User: How can an antibody grip a helical surface where acidic and basic side chains lie right beside hydrophobic ones? The site is on Mediator complex subunit 10 from Actinomycetota, possibly a single domain of it.

Target: MSTSNEIAQLNQLLSDIKVLMGSLSILDTATLNKDQVSIATALDAINFRVSEINKIVSNLNLRNPTNLMELPINEIWNELSKPNPDTKVLHSLFDDQIDTVRKTALSEILTLSIE

Starting antibody Fv: VH: EVQLVESGGGLIQPGGSLRLSCVVSGFDVSSSRMSWIRQAPGKGLEWVSVIGSRGRTYYADSVKGRFTISRDSSQNTLYLQMNSLRAEDTAVYYCARAHFFPDAWGQGTLVTVSS VL: DIQMTQSPSPLSASVGDRVTITCQASQDILIFLNWYQQKPGKAPKLLIHDSNTLAAGVPSRFSGSGSGTDFTFTISSLQPEDIATYYCQQDLSYETTFGGGTKVEIK

The two are predicted to dock like this:
């Protein structure tokens, strides 16, 4: 994978994280309003973005095994597979772990851009 | 809509104790990273404490051992227990939610420590 | 603690001027620096995060740049409503710190 392609994947990862956090905010509002249609739509969007993030993280980890991005994918999938996923659990998993992935991606872009 | 409302400020003598409250709406207080930030009159912003989404707490050196951050999901409220208060603790205290960085702030509550 | 040194403070400029505020970190914080605007009697408002990314709804006359220890915040054409105090904040980890602030005044 070329440096240019790796930076493109890192930027796509950051974009996907931004969309994921937006979908989580929509889920929060929908849950407060007891809006079952919006809840289902937000969960579908979250599922899709988690899958896209996992694909990119997995590919980047194969490329750079010395700077692995840790994503608790099994914990995320376990919660999302429930009939009624808990927004508190999702927030906890995303706020701490996804922020670490975001910061690692930003740091790697900086490193690659210098050289 | 996301709202944060601080209360519990007032006038207290040095060595006294005070508990600040921050009632949040639009999200669950226990699912998000929450911070206290203070501003002495006419001075700049100073971070005080943070509680992470998994419950880990961090404190500025100036308040460590004297202040305790906590939260109560059943009342959707963030707390700051302030003990052994000093004149330099005089400030407006803000609570803030962080999705990576403080993106929603309350309007603050004033704490004045003087004899 | 990571110390954040902000300059100038205060700063006076005319409407339409290009305004530049700098922020220096005591150690490498990569790009994890945010900029806030605070008007009198109000809570701070996020303008820029991660050195150079505008928050939603922030006018394009605001910009940021820098990495490592040296960061710059710019207002390309100062407007009357931009009278405020501006703060930088390092956000490398949970133990964040703010700069001392730069009060921007109209001449």
């Amino acid at each position: 994978m070329s440096t240019s392609n790796e930076i493109a994947q890192l930027n796509q990862l950051l974009s996907d994280i931004k969309v994921l956090m937006g979908s989580l905010s929509i889920l929060d509002t929908a849950t407060l309003n007891k809006d079952q249609v919006s809840i289902a739509t937000a969960l579908d969007a979250i599922n899709f973005r988690v899958s896209e993030i996992n694909k990119i993280v997995s590919n980047l980890n194969l490329r750079n095994p010395t700077n692995l991005m840790e994503l608790p994918i099994n914990e995320i999938w376990n919660e999302l597979s429930k009939p009624n996923p808990d927004t508190k659990v999702l927030h906890s998993l995303f706020d701490d772990q996804i922020d670490t992935v975001r910061k690692t991606a930003l740091s790697e872009i900086l490193t690659l851009s210098i050289e | 809509e996301v709202q944060l409302v601080e209360s519990g400020g007032g006038l207290i003598q040095p060595g006294g104790s005070l508990r600040l409250s921050c009632v949040v709406s639009g999200f669950d207080v226990s699912s998000s990273r929450m911070s206290w930030i203070r501003q002495a009159p006419g001075k700049g912003l100073e971070w005080v404490s943070v509680i992470g989404s998994r419950g880990r707490t961090y404190y500025a050196d100036s308040v460590k051992g004297r202040f305790t951050i906590s939260r109560d999901s059943s009342q959707n409220t963030l707390y700051l227990q302030m003990n052994s208060l000093r004149a330099e603790d005089t400030a407006v205290y803000y609570c803030a939610r962080a999705h990576f960085f403080p993106d929603a702030w309350g309007q603050g509550t004033l704490v004045t420590v003087s004899s | 603690d990571i110390q954040m040194t902000q300059s100038p403070s205060p700063l006076s400029a005319s409407v339409g001027d290009r305004v530049t505020i700098t922020c220096q970190a005591s150690q490498d914080i990569l790009i994890f620096l945010n900029w806030y605007q605070q008007k009198p009697g109000k809570a701070p408002k996020l303008l820029i995060h991660d050195s150079n990314t505008l928050a939603a709804g922030v006018p394009s006359r605001f910009s940021g740049s820098g990495s490592g220890t040296d960061f710059t915040f710019t207002i390309s054409s100062l407007q009357p409503e931009d009278i405020a105090t501006y703060y930088c904040q390092q956000d490398l980890s949970y133990e964040t710190t703010f700069g001392g602030g730069t009060k921007v005044e109209i001449k």

Advisor: It has to cover nonpolar surface without stranding charges away from water. The target's helices present I17, M21, L106 and L110 alongside K88, H91, D99, R102 and K103, and a loop adds D95 and D96. Target residues carry no prefix here, while H: and L: mark the antibody's heavy and light chains, each numbered sequentially. All structures and changes in binding are computed predictions, not measurements. Each trial starts from the working design, the best one so far.

User: What does H:R33K do in CDR-H1?

Advisor: Predicted affinity is about unchanged. The arginine forms salt bridges with D95 and D99, which the shorter lysine only grazes. Retaining a positive charge near these acids may be enough. With no gain, the working design keeps arginine.

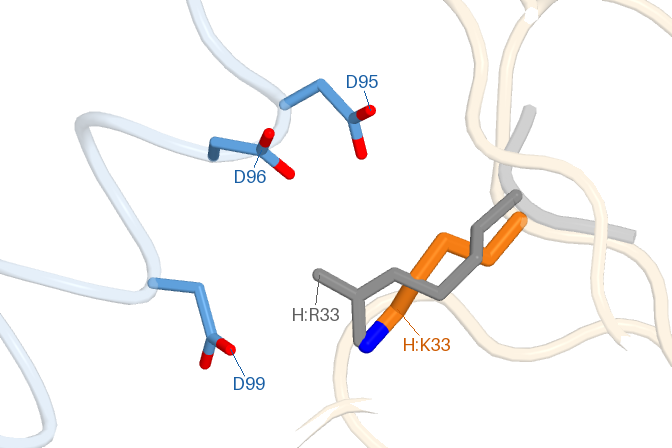
H:R33K with D95, D96 and D99, showing the old side chain in gray, the new in orange and target residues in blue. Dashes in these pictures mark polar contacts in a single prediction; the text counts only contacts that most of the models share.

User: And H:S53V, in CDR-H2?

Advisor: Predicted affinity increases, and the mutation joins the working design. Serine rests against S92 and D95; valine keeps both and reaches H91, plausibly because its branched, nonpolar side chain fills the space better. Its neighbors adjust too: H:R33 moves a salt bridge from D95 to D96 and settles against D99, while H:R54 leans onto D95.

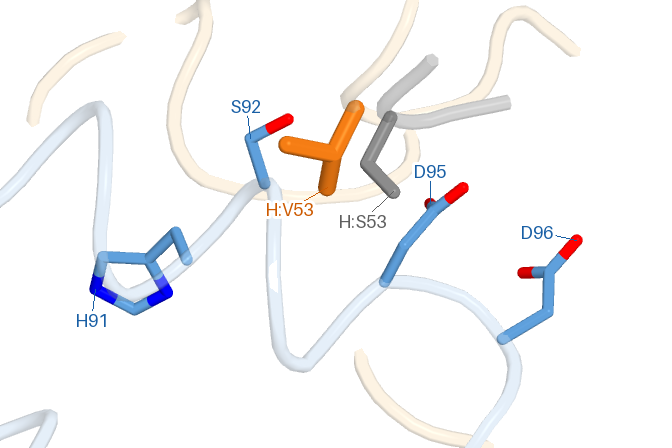
H:S53V beside H91, S92, D95 and D96.

User: How does L:D91Y fare in CDR-L3?

Advisor: It decreases predicted affinity, so aspartate stays. Tyrosine preserves the backbone hydrogen bond to K103, lies against that lysine and adds a hydrogen bond to R102. Elsewhere, however, H:F100 loses I17 and L:Y94 loses its packing against D96. Those losses, or the removal of a negative charge near basic residues, may outweigh the local gains.

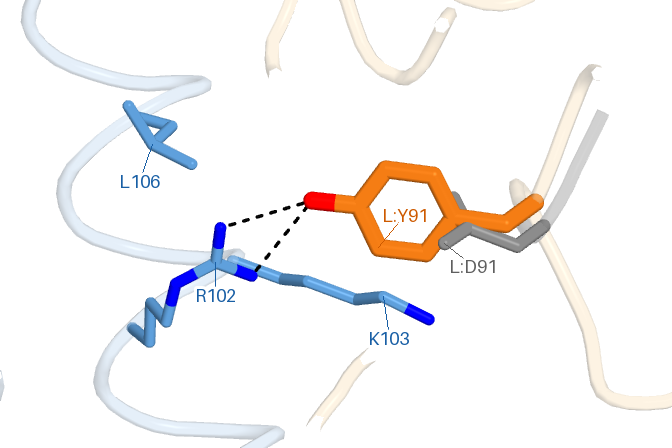
L:D91Y with R102, K103 and L106.

User: What about L:F32L in CDR-L1?

Advisor: Predicted affinity decreases sharply, and the mutation is dropped. The phenylalanine lies against K103 and L106, where a broad ring can cover both the lysine's hydrocarbon stem and the leucine. The variant cannot be placed reliably on the target, so its contacts are unknown, but hydrophobicity alone seems insufficient.

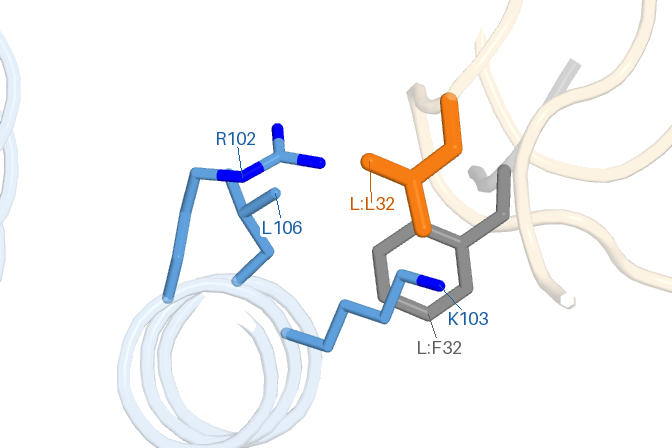
L:F32L near R102, K103 and L106.

User: In the same loop, what comes of L:L30F?

Advisor: A decrease in predicted affinity. Leucine meets L110, whereas phenylalanine gives that up and merely brushes S107. In the heavy chain, H:R33 regains its D95 salt bridge but fits less closely against D99, and H:R54 loses its packing with D95. The larger ring probably suits this spot poorly, and leucine remains.

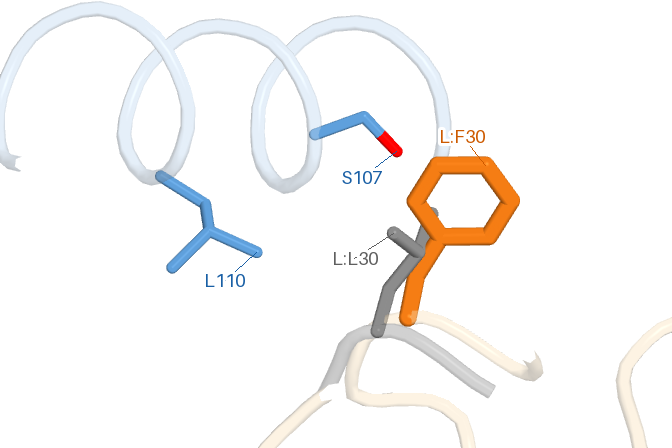
L:L30F with S107 and L110.

User: What happens with H:R54Y in CDR-H2?

Advisor: There is a large decrease in predicted affinity, so arginine is retained. In the working design it donates a hydrogen bond to the S92 backbone and lies along S92 and D95. No dependable binding arrangement emerges with tyrosine. A flexible, positive side chain may suit the approach to this acidic loop better than a rigid, neutral ring.

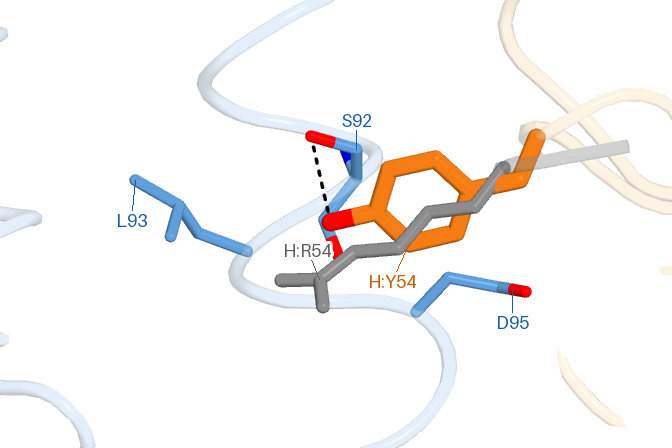
H:R54Y beside S92, L93 and D95.

User: How does methionine do in CDR-L1, as L:F32M?

Advisor: Predicted affinity decreases steeply, and phenylalanine stays. As with leucine, the modelled complex is too uncertain to show what replaces the contacts with K103 and L106. Neither a branched nor a flexible nonpolar chain substitutes, which suggests that the ring's size and flatness matter.

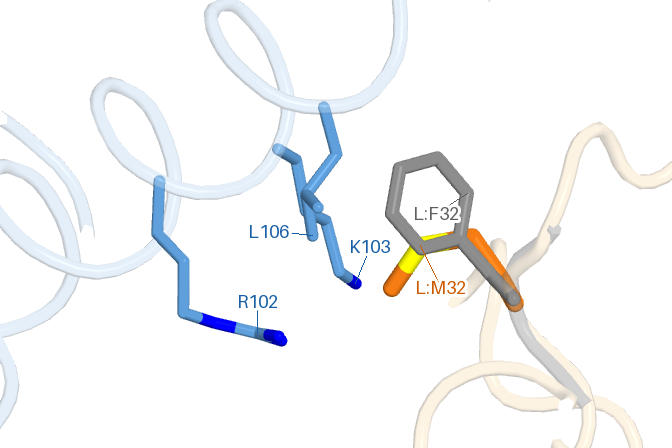
L:F32M laid onto the earlier design's pose, with R102, K103 and L106.

User: And L:D50Q in CDR-L2?

Advisor: This mutation greatly decreases predicted affinity and is discarded. Aspartate makes a salt bridge with R102 and touches L106. Glutamine is longer and neutral, so the missing charge pair is a likely cause, although the variant yields no trustworthy structure to confirm it.

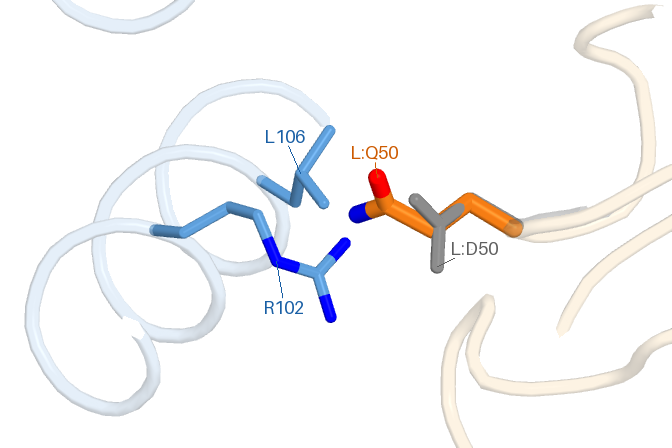
L:D50Q overlaid on the earlier design's pose, with R102 and L106.

User: What if H:R33Y is combined with H:F100W in CDR-H3?

Advisor: Together they bring a large decrease in predicted affinity, and neither is kept. H:R33 pairs with D96 and D99, while H:F100 nestles among I17, M21, I98, D99 and R102. The variant's position on the target is unresolved. Lost charge, crowding by tryptophan or both could be responsible; this trial cannot separate them.

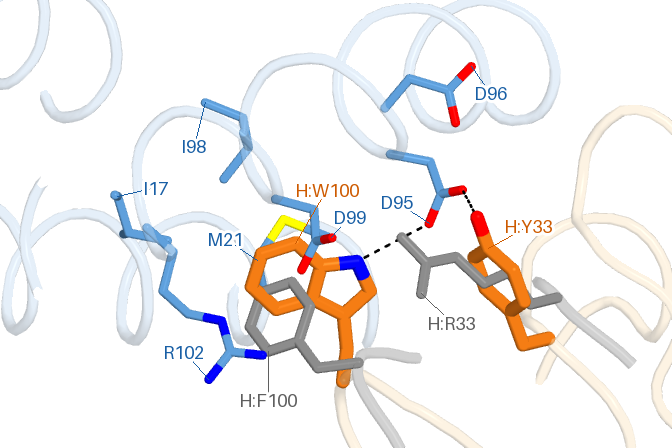
H:R33Y and H:F100W with I17, M21, D95, D96, I98, D99 and R102.

User: What does H:S31H do in CDR-H1?

Advisor: It increases predicted affinity and enters the working design. Serine touches H91 and hydrogen-bonds to it through the backbone. Histidine preserves that, adds side-chain hydrogen bonds to the target's D28 and H91, and rests against T87 and K88. Its ring can both donate and accept hydrogen bonds, and appears to span a polar gap that serine cannot.

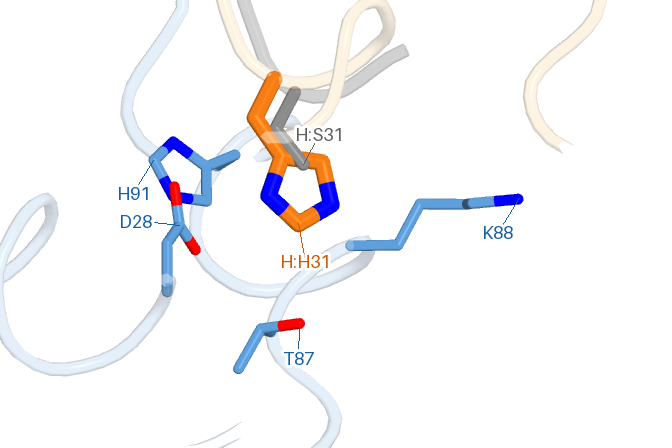
H:S31H among the target's D28, T87, K88 and H91.

User: And next door, H:S30Y?

Advisor: Predicted affinity decreases, so serine remains. It only skims K88, and tyrosine finds no lasting partner on the target. So small a change in contacts does not explain the result.

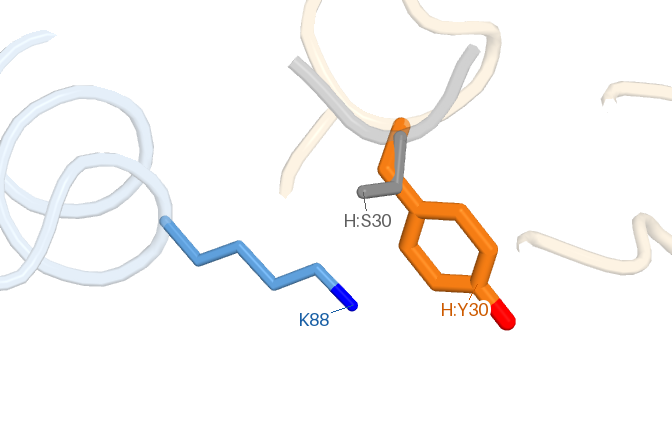
H:S30Y with K88.

User: How do H:R54K and the CDR-L1 mutation L:I31V fare together?

Advisor: The pair increases predicted affinity, and both are carried forward. In the working design, H:R54 has a salt bridge and close contact with D95, plus hydrogen bonds to Q97 and the S92 backbone; lysine simply rests against S92. L:I31 touches L106 and L110, while valine keeps only L110. These sparser contacts do not account for the gain, and neither mutation can be credited alone. Both do preserve their position's character, positive at one and nonpolar at the other.

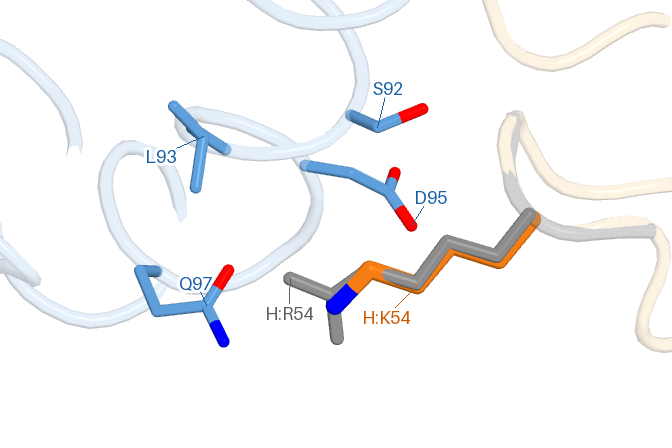
H:R54K with S92, L93, D95 and Q97.

User: What does H:R33K do in this new background?

Advisor: Predicted affinity again holds about level, and arginine stays. Its salt bridges now go to D96 and D99, whereas lysine makes only glancing contact with D95 and D99. The repeat suggests that general attraction to the acidic patch counts for more than exact pairing.

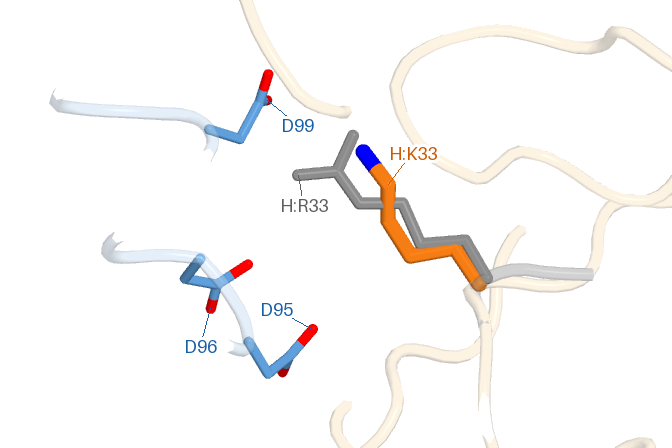
H:R33K near D95, D96 and D99.

User: What about H:V53R in CDR-H2?

Advisor: The result is a decrease in predicted affinity, leaving valine in place. Both side chains contact H91 and D95, so the partners alone give no explanation. Arginine forms no salt bridge with D95 and may pay for shedding water without getting anything back.

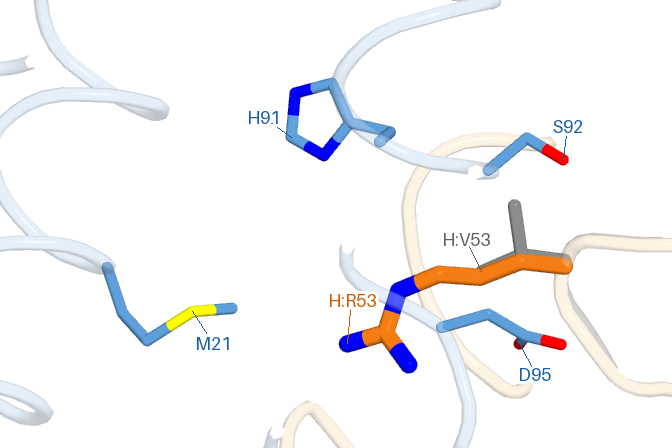
H:V53R with M21, H91, S92 and D95.

User: And L:A55Y in CDR-L2 together with L:L92K in CDR-L3?

Advisor: Predicted affinity hardly moves, and neither mutation is adopted. Neither L:A55 nor its replacement steadily engages the target. L:L92 hydrogen-bonds to K103 through its backbone, which lysine does too, and that probably explains the tolerance.

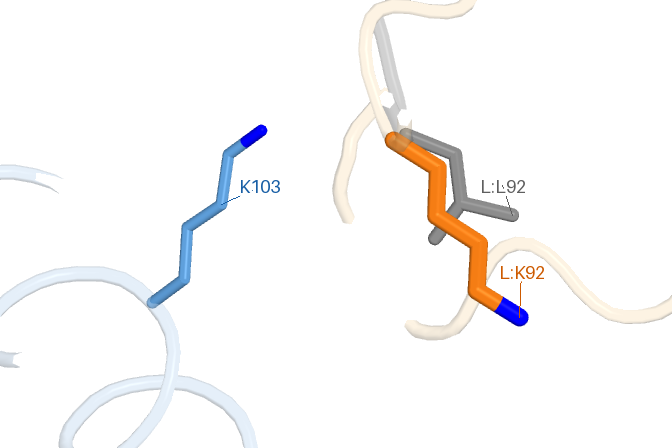
L:L92K beside K103.

User: What follows from pairing H:S30Q with H:F100H?

Advisor: Predicted affinity decreases greatly, so the working design stands. Glutamine gains a hydrogen bond to K88. H:H100 hydrogen-bonds to D99 and stays against D99 and R102, but gives up I17, M21 and I98. H:H31 also loses a hydrogen bond to H91. Uncovering the hydrophobic patch is a plausible cause, though the two mutations' effects are not separated.

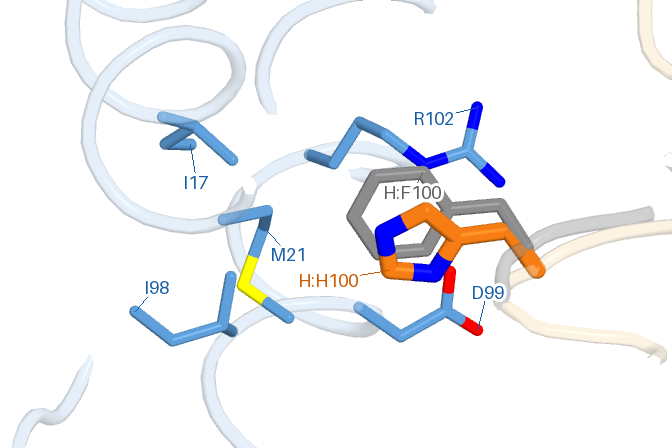
H:F100H with I17, M21, I98, D99 and R102.

User: How about H:R56K in CDR-H2?

Advisor: It leaves predicted affinity essentially the same. Neither side chain makes sustained contact with the target, and the charge is conserved, so there seems little to alter. Arginine is kept.

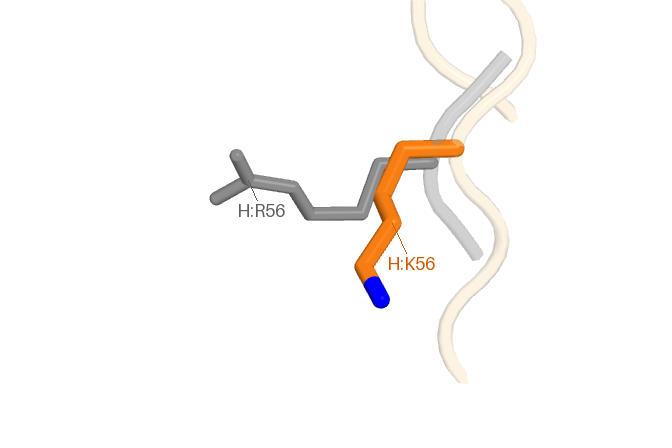
H:R56K, with no target residue close enough to draw.

User: What does H:F100Y do in CDR-H3?

Advisor: Predicted affinity decreases, and phenylalanine remains. Tyrosine still meets M21 and D99 but loses I17, I98 and R102. The only chemical difference is a hydroxyl, which may be awkward to bury among nonpolar side chains and so displace the ring.

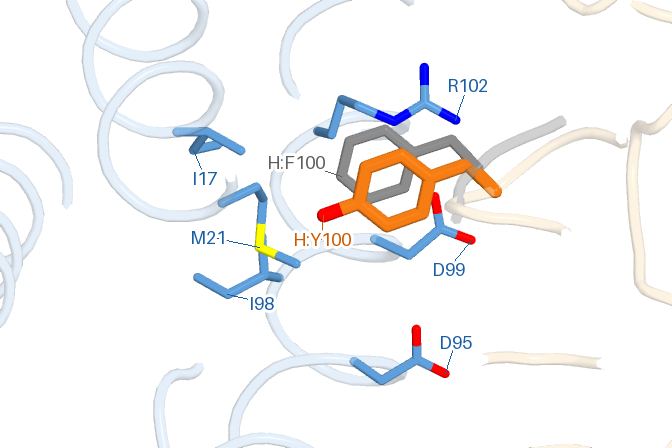
H:F100Y among I17, M21, D95, I98, D99 and R102.

User: Which design comes out best overall?

Advisor: The one carrying H:S31H, H:S53V, H:R54K and L:I31V. Its predicted affinity is far higher than the starting design's, and its interface is modelled with confidence.

Final design: VH: EVQLVESGGGLIQPGGSLRLSCVVSGFDVSHSRMSWIRQAPGKGLEWVSVIGVKGRTYYADSVKGRFTISRDSSQNTLYLQMNSLRAEDTAVYYCARAHFFPDAWGQGTLVTVSS VL: DIQMTQSPSPLSASVGDRVTITCQASQDILVFLNWYQQKPGKAPKLLIHDSNTLAAGVPSRFSGSGSGTDFTFTISSLQPEDIATYYCQQDLSYETTFGGGTKVEIK

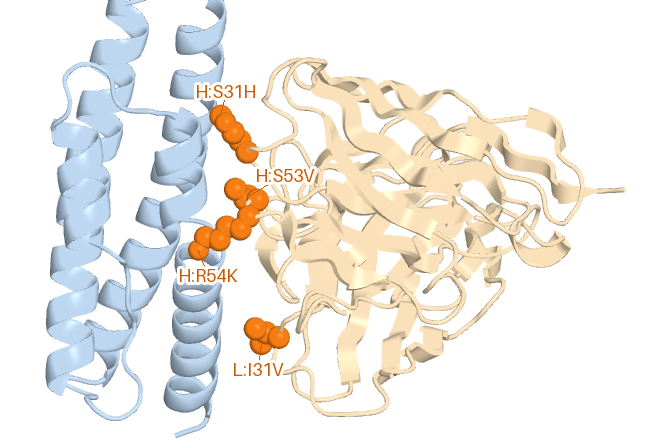
The whole final complex, with the target pale blue, the binder pale orange and side chains that differ from the start as orange spheres.

User: So what does this target want from a binder?

Advisor: The predictions favor phenylalanine at H:F100, against I17, M21 and I98, and at L:F32, across K103 and L106. Around L110 they favor aliphatic side chains, as in L:L30 and L:V31. Near H91, they prefer compact, nonpolar H:V53 and the hydrogen-bonding ring of H:H31, which also reaches the target's D28.

They also favor complementary charge: L:D50 opposite R102, arginine or lysine at H:33 facing the acidic patch around D99, and probably a positive side chain at H:54 near S92. Support for H:K54 and L:V31 comes only as a pair. CDR-L3 holds K103 through the backbones of L:D91 and L:L92, and D96 through L:Y94.

The predictions argue against replacing L:F32 with a nonaromatic chain, making the H:F100 ring more polar, neutralizing L:D50, or putting arginine at H:53. They likewise disfavor the aromatic residues tried at L:30, L:91, H:30 and H:54. Added hydrogen bonds appear to help predicted affinity when the existing hydrophobic contacts survive.